# Fitting a nanobody to a surface of acids and hydrocarbons

A protein surface that mixes acidic and hydrophobic side chains poses an awkward chemical problem. Covering hydrocarbon is generally favorable, but covering a carboxylate strips away water that it would rather keep. One such surface belongs to our target, the putative restriction-modification system control element Bcll, from bacteria.

Target sequence: MNIVDIFSKNLKKYRLEKKLSQEKLAELCSFNRTYISSLERGIRTPSLKSIEIISEKLEIDVYLLFIK

Starting nanobody: EVQLVESGGGLVQPGGSLRLSCAASGFPIFLARMSWVRQAPGKGLEWVATISPLLGRTDYVDSVKGRFTISRDNAKKSLYLQMNSLRAEDTAVYYCAKGPARYGNFDYRGQGTLVTVSS

The two are predicted to dock like this:
């Protein structure tokens, strides 16, 4: 499982633990709604800026997004 | 296990400088939001500075802007606070903190290091 797959799985996991829809998370991050969907499907690679913003809004440490 | 050990505190005259260090273990420091917080005698905890994970963006409480610099060294697994132009009001126990939130929502904190600014 590559790093993009690990990120996508963890993004979905932590988003659901916060009981956030993809739309709500996108709003919190000031992202386009489809961007979160694309990240969770693994069809887009997130930028470092996006990773940092996402971790902040999910209230988790960045490294948790990369632990299998 | 996450461990944070602060060092570098001491007695310094007003206008002087001091560099605090925080040795971190149990996690990759560059992938965590790291902060310095302080507690002056008889007062609550005050957030001082934060460095963001990946991009290393820094932010400071207004009272220390231009005088203090937060930094980190990934190879040495250390967080630093360079304190210049110290004032009596900077007297406090300084804590290194790890947490996901920017302003003092932290999971772990060290035991602290005392900085005394006095004539």

Every structure and outcome here comes from computation, with nothing measured at the bench. The model cannot place the starting nanobody reliably on the target. That design is the current lead at the outset, and a candidate's edits carry forward only if it replaces the lead. Edits are always to the binder, and target residues are marked as such.

## The binding loops and the target's acidic side chains

Per the model, p.Arg33Glu probably impairs recognition of the target. The edit reverses a charge in CDR1, the first binding loop. An extra carboxylate could be unwelcome near an acidic surface, but neither design has a dependable pose, so no contacts can confirm that. Arg33 stays.

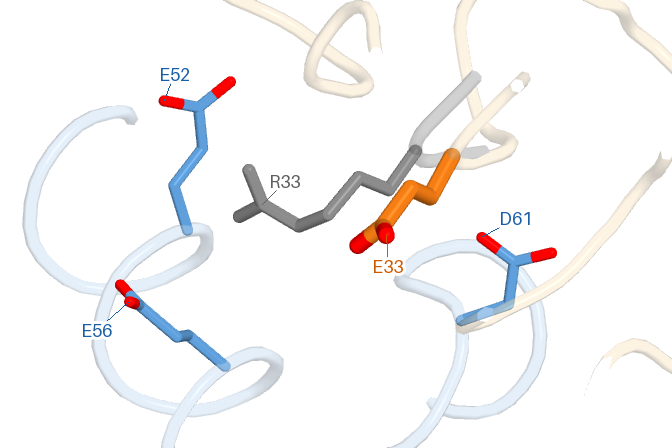
The site of p.Arg33Glu, with the old side chain in gray, the new one in orange, and target Glu52, Glu56 and Asp61 in blue. Only one of the repeated predictions is pictured each time, with dashes for its possible hydrogen bonds; the text goes by what most predictions agree on, which may be fewer bonds.

When p.Ser52Arg, p.Pro53Ala and p.Pro100Trp are applied, predicted contact with the target should strengthen greatly. A defined interface now appears. In CDR2, Arg52 lies against target Glu56 and forms a salt bridge with it, while Ala53 meets target Val62. In CDR3, the broad indole of Trp100 covers target Ser55, Glu56, Glu59, Ile60 and Asp61. This comparison cannot divide the credit, and all three edits enter the current lead.

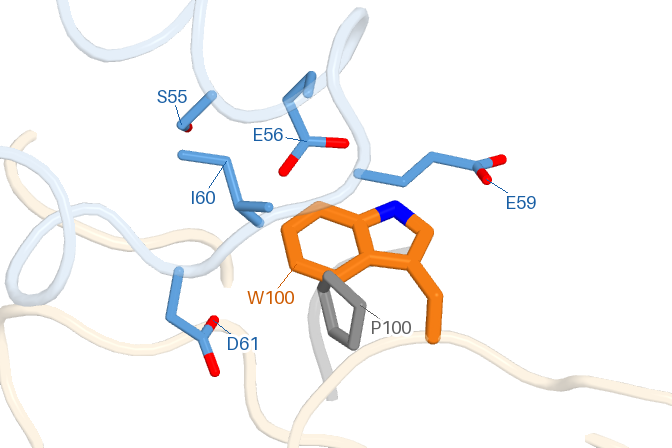
The edit p.Pro100Trp beside target Ser55, Glu56, Glu59, Ile60 and Asp61.

## Around the target's Tyr63, Val62 and Leu48

Relative to the current lead, p.Phe27Tyr, p.Leu31Ile and p.Ala53Ser make the modelled interaction much weaker. In the lead, Phe27 rests on target Tyr63 and Ala53 on target Val62. Leu31 touches both target residues and makes backbone-to-backbone hydrogen bonds with them. The candidate has no reliable placement, perhaps because isoleucine branches close to that backbone or because the new hydroxyls suit nonpolar contacts poorly.

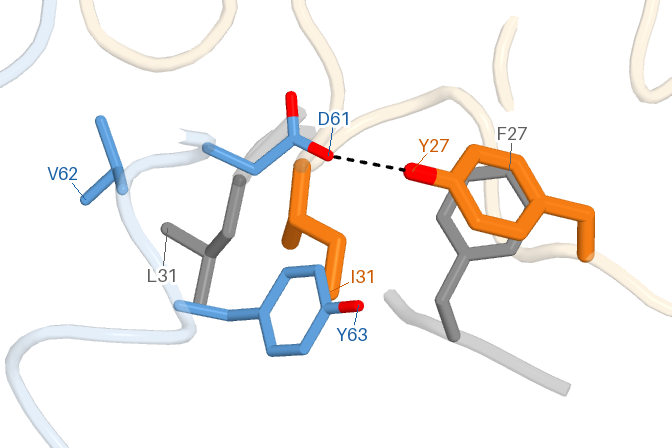
The edits p.Leu31Ile and p.Phe27Tyr near target Asp61, Val62 and Tyr63.

The edit p.Leu55Phe is expected to strengthen the complex. Leu55 only grazes target Glu52, whereas Phe55 lies against target Leu48, Lys49 and Glu52. Lysine and glutamate have hydrocarbon stems beneath their charged tips, and these, with the neighboring leucine, plausibly give the larger ring a surface to rest on. Phe55 joins the current lead.

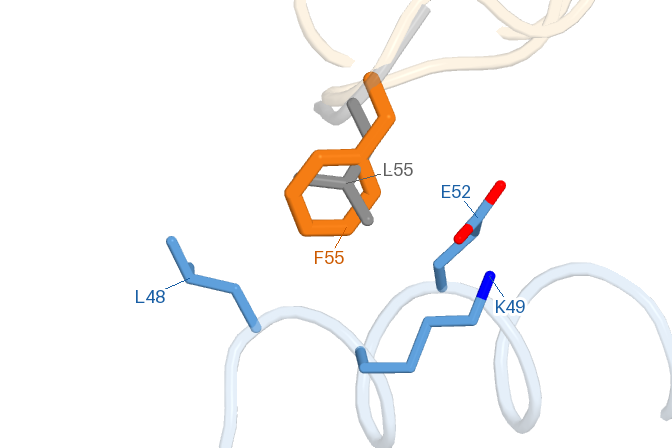
The edit p.Leu55Phe with target Leu48, Lys49 and Glu52.

According to the model, p.Pro28Val, p.Arg33Lys and p.Phe55Asp probably impair recognition severely. Before the edits, Pro28 touches target Tyr63, and Arg33 makes a salt bridge to target Glu56 and a backbone hydrogen bond to target Asp61. Afterward, no convincing pose remains. Replacing the Phe55 ring with an acid beside target Glu52 looks unfavorable, although any of the three edits could contribute.

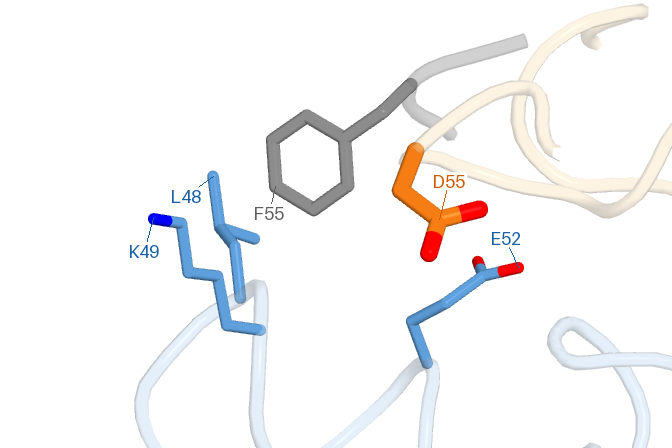
The edit p.Phe55Asp with target Leu48, Lys49 and Glu52.

## Around the target's loop, Glu59 to Asp61

With p.Trp100Pro applied, modelled contact should weaken sharply. This reversion removes the indole that spans target Ser55, Glu56 and the loop from Glu59 to Asp61, and the binder loses its defined position. As a lone edit, it shows that the lead depends on Trp100. Proline offers far less surface and also restricts the backbone, and either could be responsible.

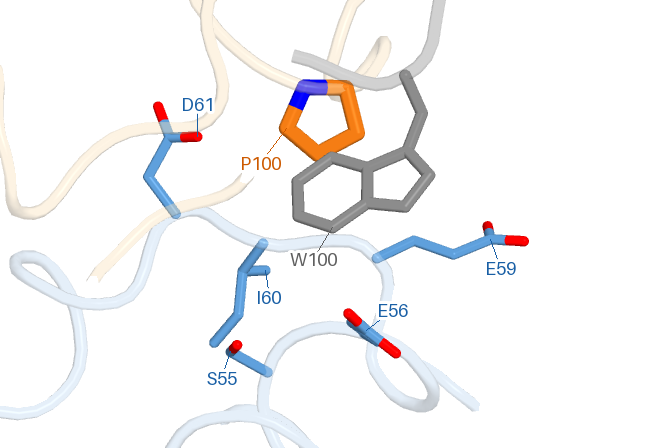
The edit p.Trp100Pro beside target Ser55, Glu56 and Glu59 to Asp61.

Compared with the current lead, p.Phe27Ile, p.Leu31Trp, p.Phe55Thr and p.Asp107Arg make the predicted interaction weaker. CDR1 loosens: positions 27, 28 and 32 lose target Tyr63, and Ala32 also loses target Asp61. Trp31 touches target Val62 but lacks leucine's backbone hydrogen bonds and its contact with target Tyr63.

Thr55 gives up target Leu48 and Lys49 while hydrogen bonding to target Glu52, which Arg52 now also touches. Arg107 removes an acid from near target Asp61 but finds no lasting partner. These changes apparently cannot repay the lost contacts.

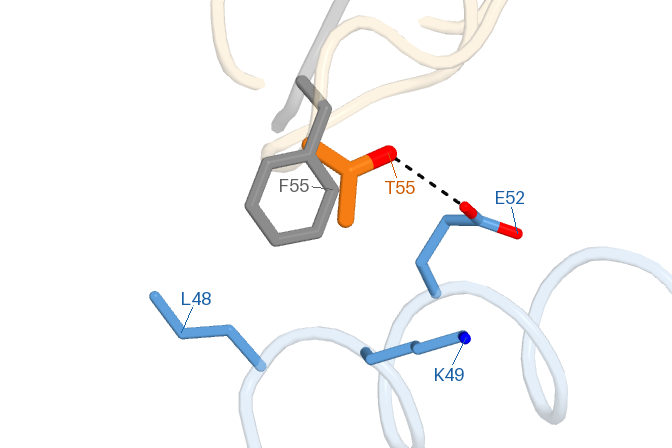
The edit p.Phe55Thr with target Leu48, Lys49 and Glu52.

Together, p.Phe27Ser, p.Ala32Arg and p.Leu54Phe are expected to weaken the complex greatly. The lead's small Ala32 sits against target Asp61 and Tyr63, and Leu54 against target Ile51, Glu52 and Val62. Larger residues may crowd both spots, while Ser27 removes a ring from beside target Tyr63. The candidate's placement is too uncertain to separate these possibilities.

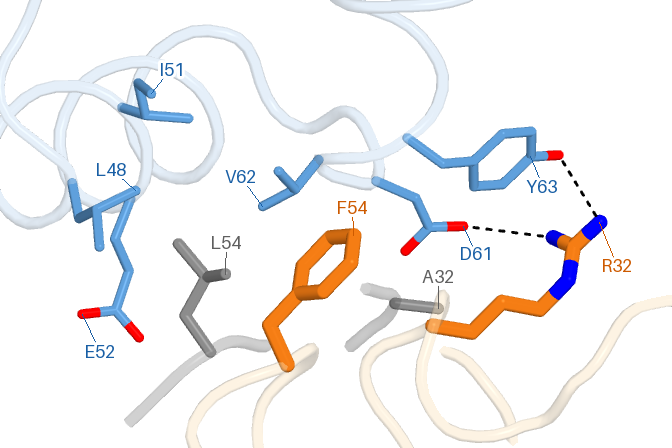
The edits p.Leu54Phe and p.Ala32Arg among target Leu48, Ile51, Glu52, Asp61, Val62 and Tyr63.

Per the model, p.Gly99Tyr probably impairs recognition badly. Gly99 only brushes target Asp61, yet with tyrosine there the model finds no settled pose. Glycine may provide the room or backbone flexibility that its neighbor Trp100 needs. A residue can matter even when it makes little contact.

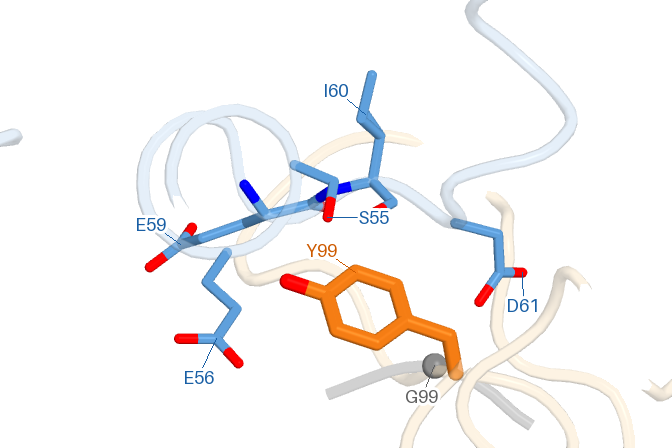
The edit p.Gly99Tyr near target Ser55, Glu56 and Glu59 to Asp61.

## The target's Glu52 and Glu56

When p.Phe27Trp, p.Ala32Asn, p.Arg52Lys and p.Lys98Phe are applied, computed contact should weaken greatly. In the lead, Lys98 forms a salt bridge with target Asp61 and both touches and hydrogen bonds to target Tyr63. Phenylalanine can supply neither polar interaction. The other edits alter a partner of target Glu56 and enlarge two residues beside target Tyr63. No trustworthy pose results, and the cause cannot be pinned on one edit.

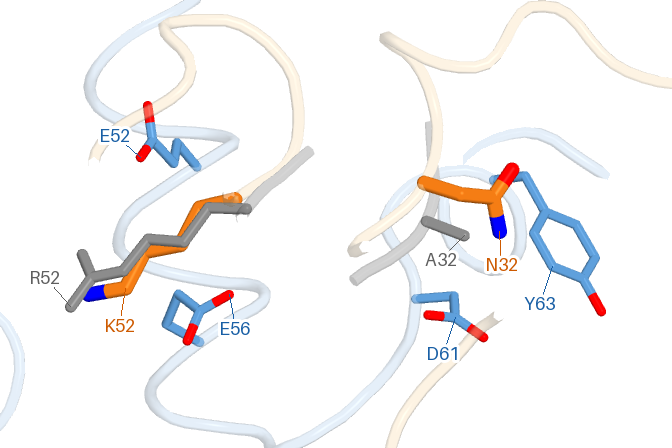
The edits p.Arg52Lys and p.Ala32Asn with target Glu52, Glu56, Asp61 and Tyr63.

Relative to the current lead, p.Arg52Asn makes the predicted interaction far weaker. Arginine lies along target Glu56 and pairs with its charge, while the shorter, neutral asparagine scarcely reaches it. Polarity alone seems insufficient here, which suggests a need for length, positive charge or both.

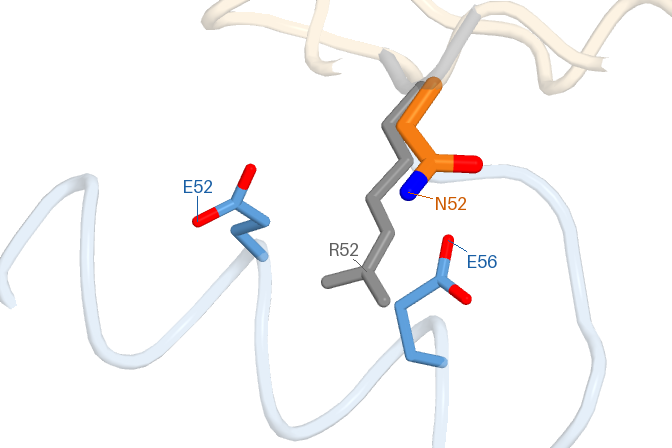
The edit p.Arg52Asn beside target Glu52 and Glu56.

The combination of p.Phe27Tyr, p.Arg33Ile and p.Trp100Lys is expected to weaken the complex severely. Ile33 cannot reproduce arginine's salt bridge to target Glu56, and Tyr27 adds a hydroxyl to a ring that meets target Tyr63. Lys100 might seem suited to the acids around Trp100, but it lacks the broad, flat face. The pose becomes uncertain, leaving each edit's share unknown.

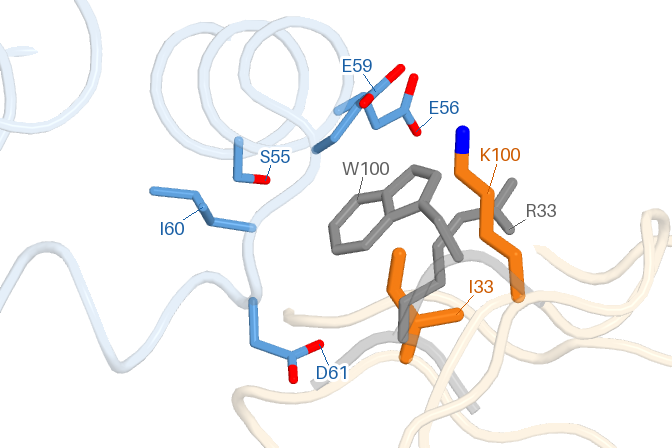
The edits p.Trp100Lys and p.Arg33Ile near target Ser55, Glu56 and Glu59 to Asp61.

With p.Arg52Ser, p.Phe55Leu and p.Trp100Phe applied, modelled contact should weaken sharply. Ser52 trades the salt bridge with target Glu56 for a hydrogen bond to target Glu52. Leu55 keeps target Lys49 and Glu52 but loses target Leu48, and Phe100 keeps target Glu56, Glu59 and Ile60 but loses target Ser55 and Asp61. Leu31 also stops resting on target Val62. Leu54 picks up target Leu48, and positions 54 and 55 gain backbone hydrogen bonds to target Glu52, evidently too little to compensate.

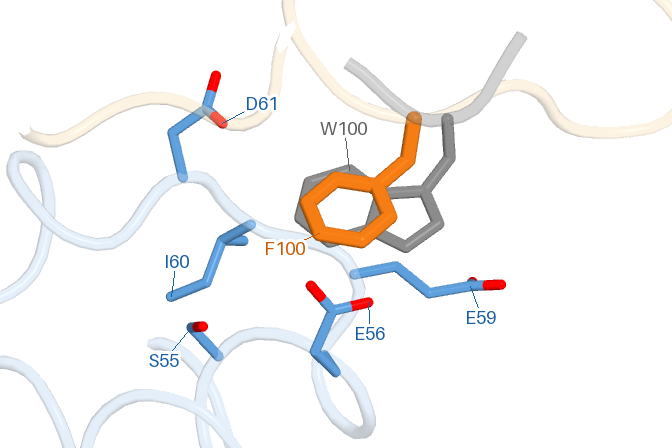
The edit p.Trp100Phe beside target Ser55, Glu56 and Glu59 to Asp61.

Against the current lead, p.Arg52Ser alone makes the computed interaction much weaker. Again serine hydrogen bonds to target Glu52 in place of arginine's hold on target Glu56, and Leu54 gains target Leu48. This edit is enough for a large loss, so the previous candidate says little about Phe100 itself.

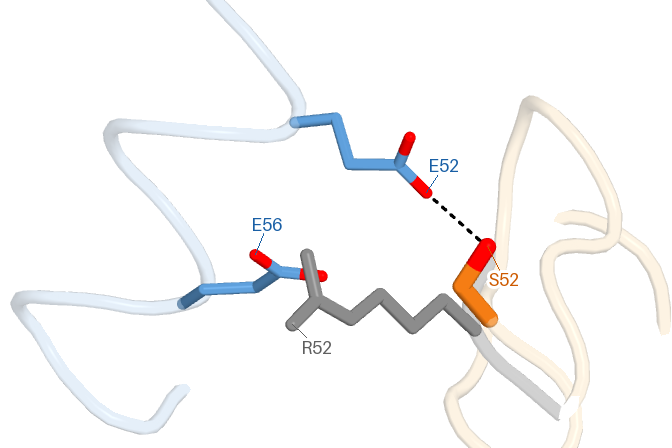
The edit p.Arg52Ser beside target Glu52 and Glu56.

## CDR1, CDR3 and the rim of the interface

The model suggests that p.Pro28Leu, p.Leu31Met and p.Trp100Pro probably impair recognition severely. The first two edits replace residues resting on target Tyr63, the third removes the indole from the target's loop, and no clear pose survives. Since Pro100 is very costly by itself, the CDR1 edits cannot be judged here.

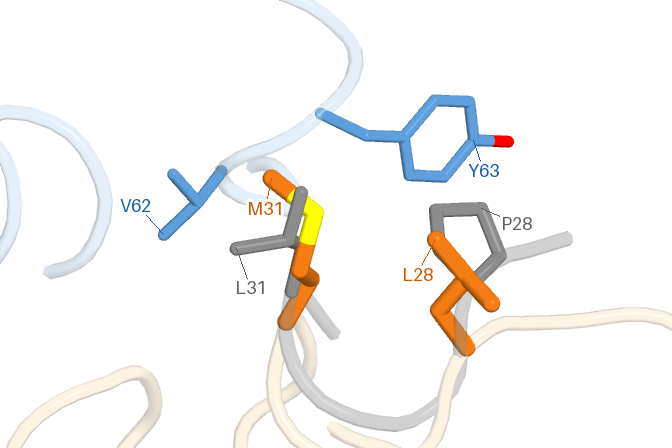
The edits p.Leu31Met and p.Pro28Leu with target Val62 and Tyr63.

When p.Phe55Pro, p.Arg57Thr and p.Trp100Tyr are applied, predicted contact should weaken greatly. Arg57 only skims target Glu52, but Phe55 covers part of the target's helix and Trp100 reaches across its loop. Proline may distort CDR2 as well as removing a ring, and tyrosine may cover less than tryptophan. The model offers no firm pose to check either idea.

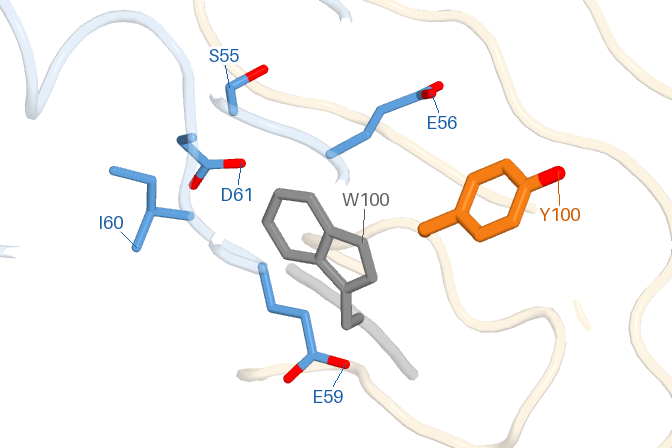
The edit p.Trp100Tyr beside target Ser55, Glu56 and Glu59 to Asp61.

Relative to the current lead, p.Pro28Leu, p.Ala32His and p.Asn105Phe make the modelled interaction far weaker. Pro28 and Ala32 both meet target Tyr63 in the lead, while Asn105 has only a glancing contact with target Glu59. The candidate cannot be placed with confidence. Crowding in CDR1 is a reasonable guess, though none of these edits is tested alone.

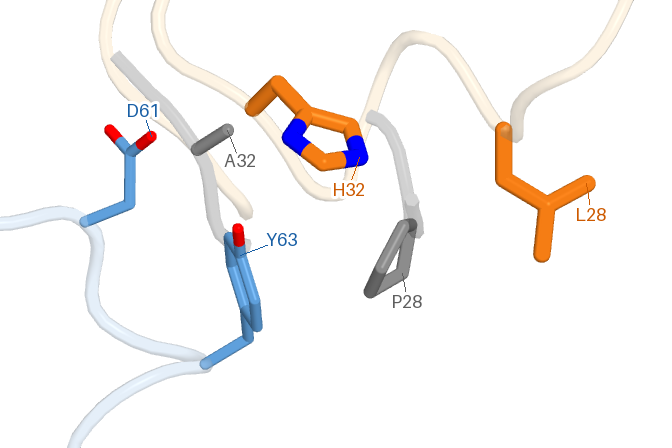
The edits p.Ala32His and p.Pro28Leu with target Asp61 and Tyr63.

Together, p.Phe30Leu, p.Ala101Glu, p.Tyr103Arg and p.Asp107Gln are expected to strengthen the complex. None of the new residues touches the target consistently. Neither do the old Phe30 and Ala101, and Tyr103 only brushes target Glu59. However, Gln107 removes a negative charge from near target Asp61, and the unedited Arg102 gains a salt bridge to target Glu59, despite approaching the target's positive Lys18. Reduced repulsion and a repositioned CDR3 could explain the gain, but no single edit can claim it. All four are kept.

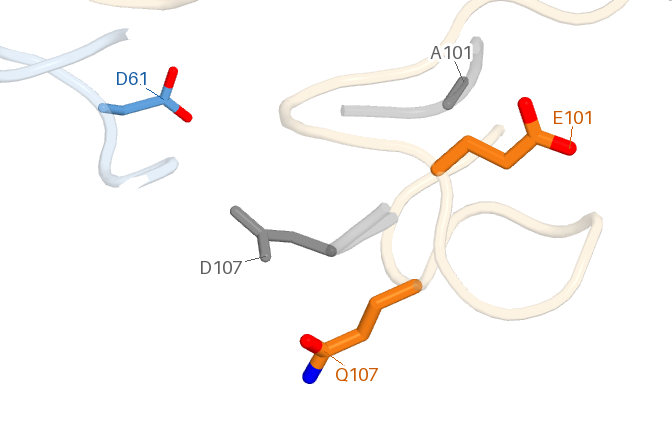
The edits p.Asp107Gln and p.Ala101Glu with target Asp61.

## The whole interface

The best design overall carries p.Phe30Leu, p.Ser52Arg, p.Pro53Ala, p.Leu55Phe, p.Pro100Trp, p.Ala101Glu, p.Tyr103Arg and p.Asp107Gln. Its interface is confidently modelled, and it is predicted to bind far better than the starting nanobody.

Final sequence: EVQLVESGGGLVQPGGSLRLSCAASGFPILLARMSWVRQAPGKGLEWVATIRALFGRTDYVDSVKGRFTISRDNAKKSLYLQMNSLRAEDTAVYYCAKGWERRGNFQYRGQGTLVTVSS

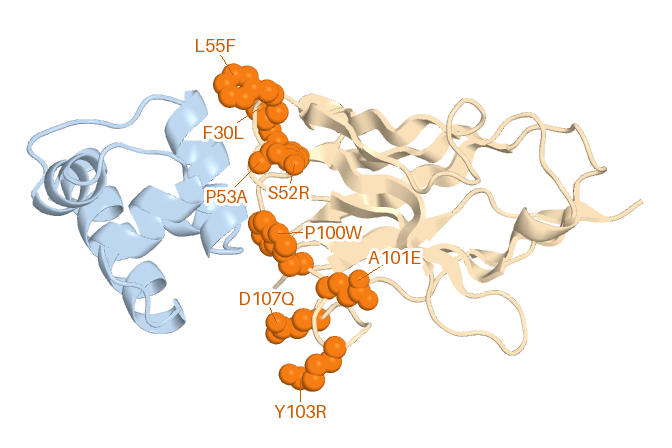
The final complex, with the target in pale blue, the binder in pale orange and the side chains that differ from the start as orange spheres.

The predictions favor a binder that meets this target's acids with long, positive side chains: Arg33 and Arg52 at target Glu56, Lys98 at target Asp61, and Arg102 at target Glu59, where it also hydrogen bonds to the backbone. They also favor aromatic surface, with Trp100 across the target's loop and Phe55 against target Leu48, Lys49 and Glu52. Single edits give the clearest support for Arg52, Phe55 and Trp100.

Nonpolar residues complete the fit. Phe27, Pro28, Leu31 and Ala32 gather around target Tyr63, with Leu31 adding backbone hydrogen bonds, while Ala53 and Leu54 cover target Val62. These positions change only in groups, so their individual preferences are less certain.

The predictions argue against a short, neutral residue at binder position 52, an acid at 33, proline at 100 and a bulky ring in place of Gly99. More tentatively, they favor keeping position 32 small and keeping acids out of positions 55 and 107, where they would sit close to the target's own carboxylates.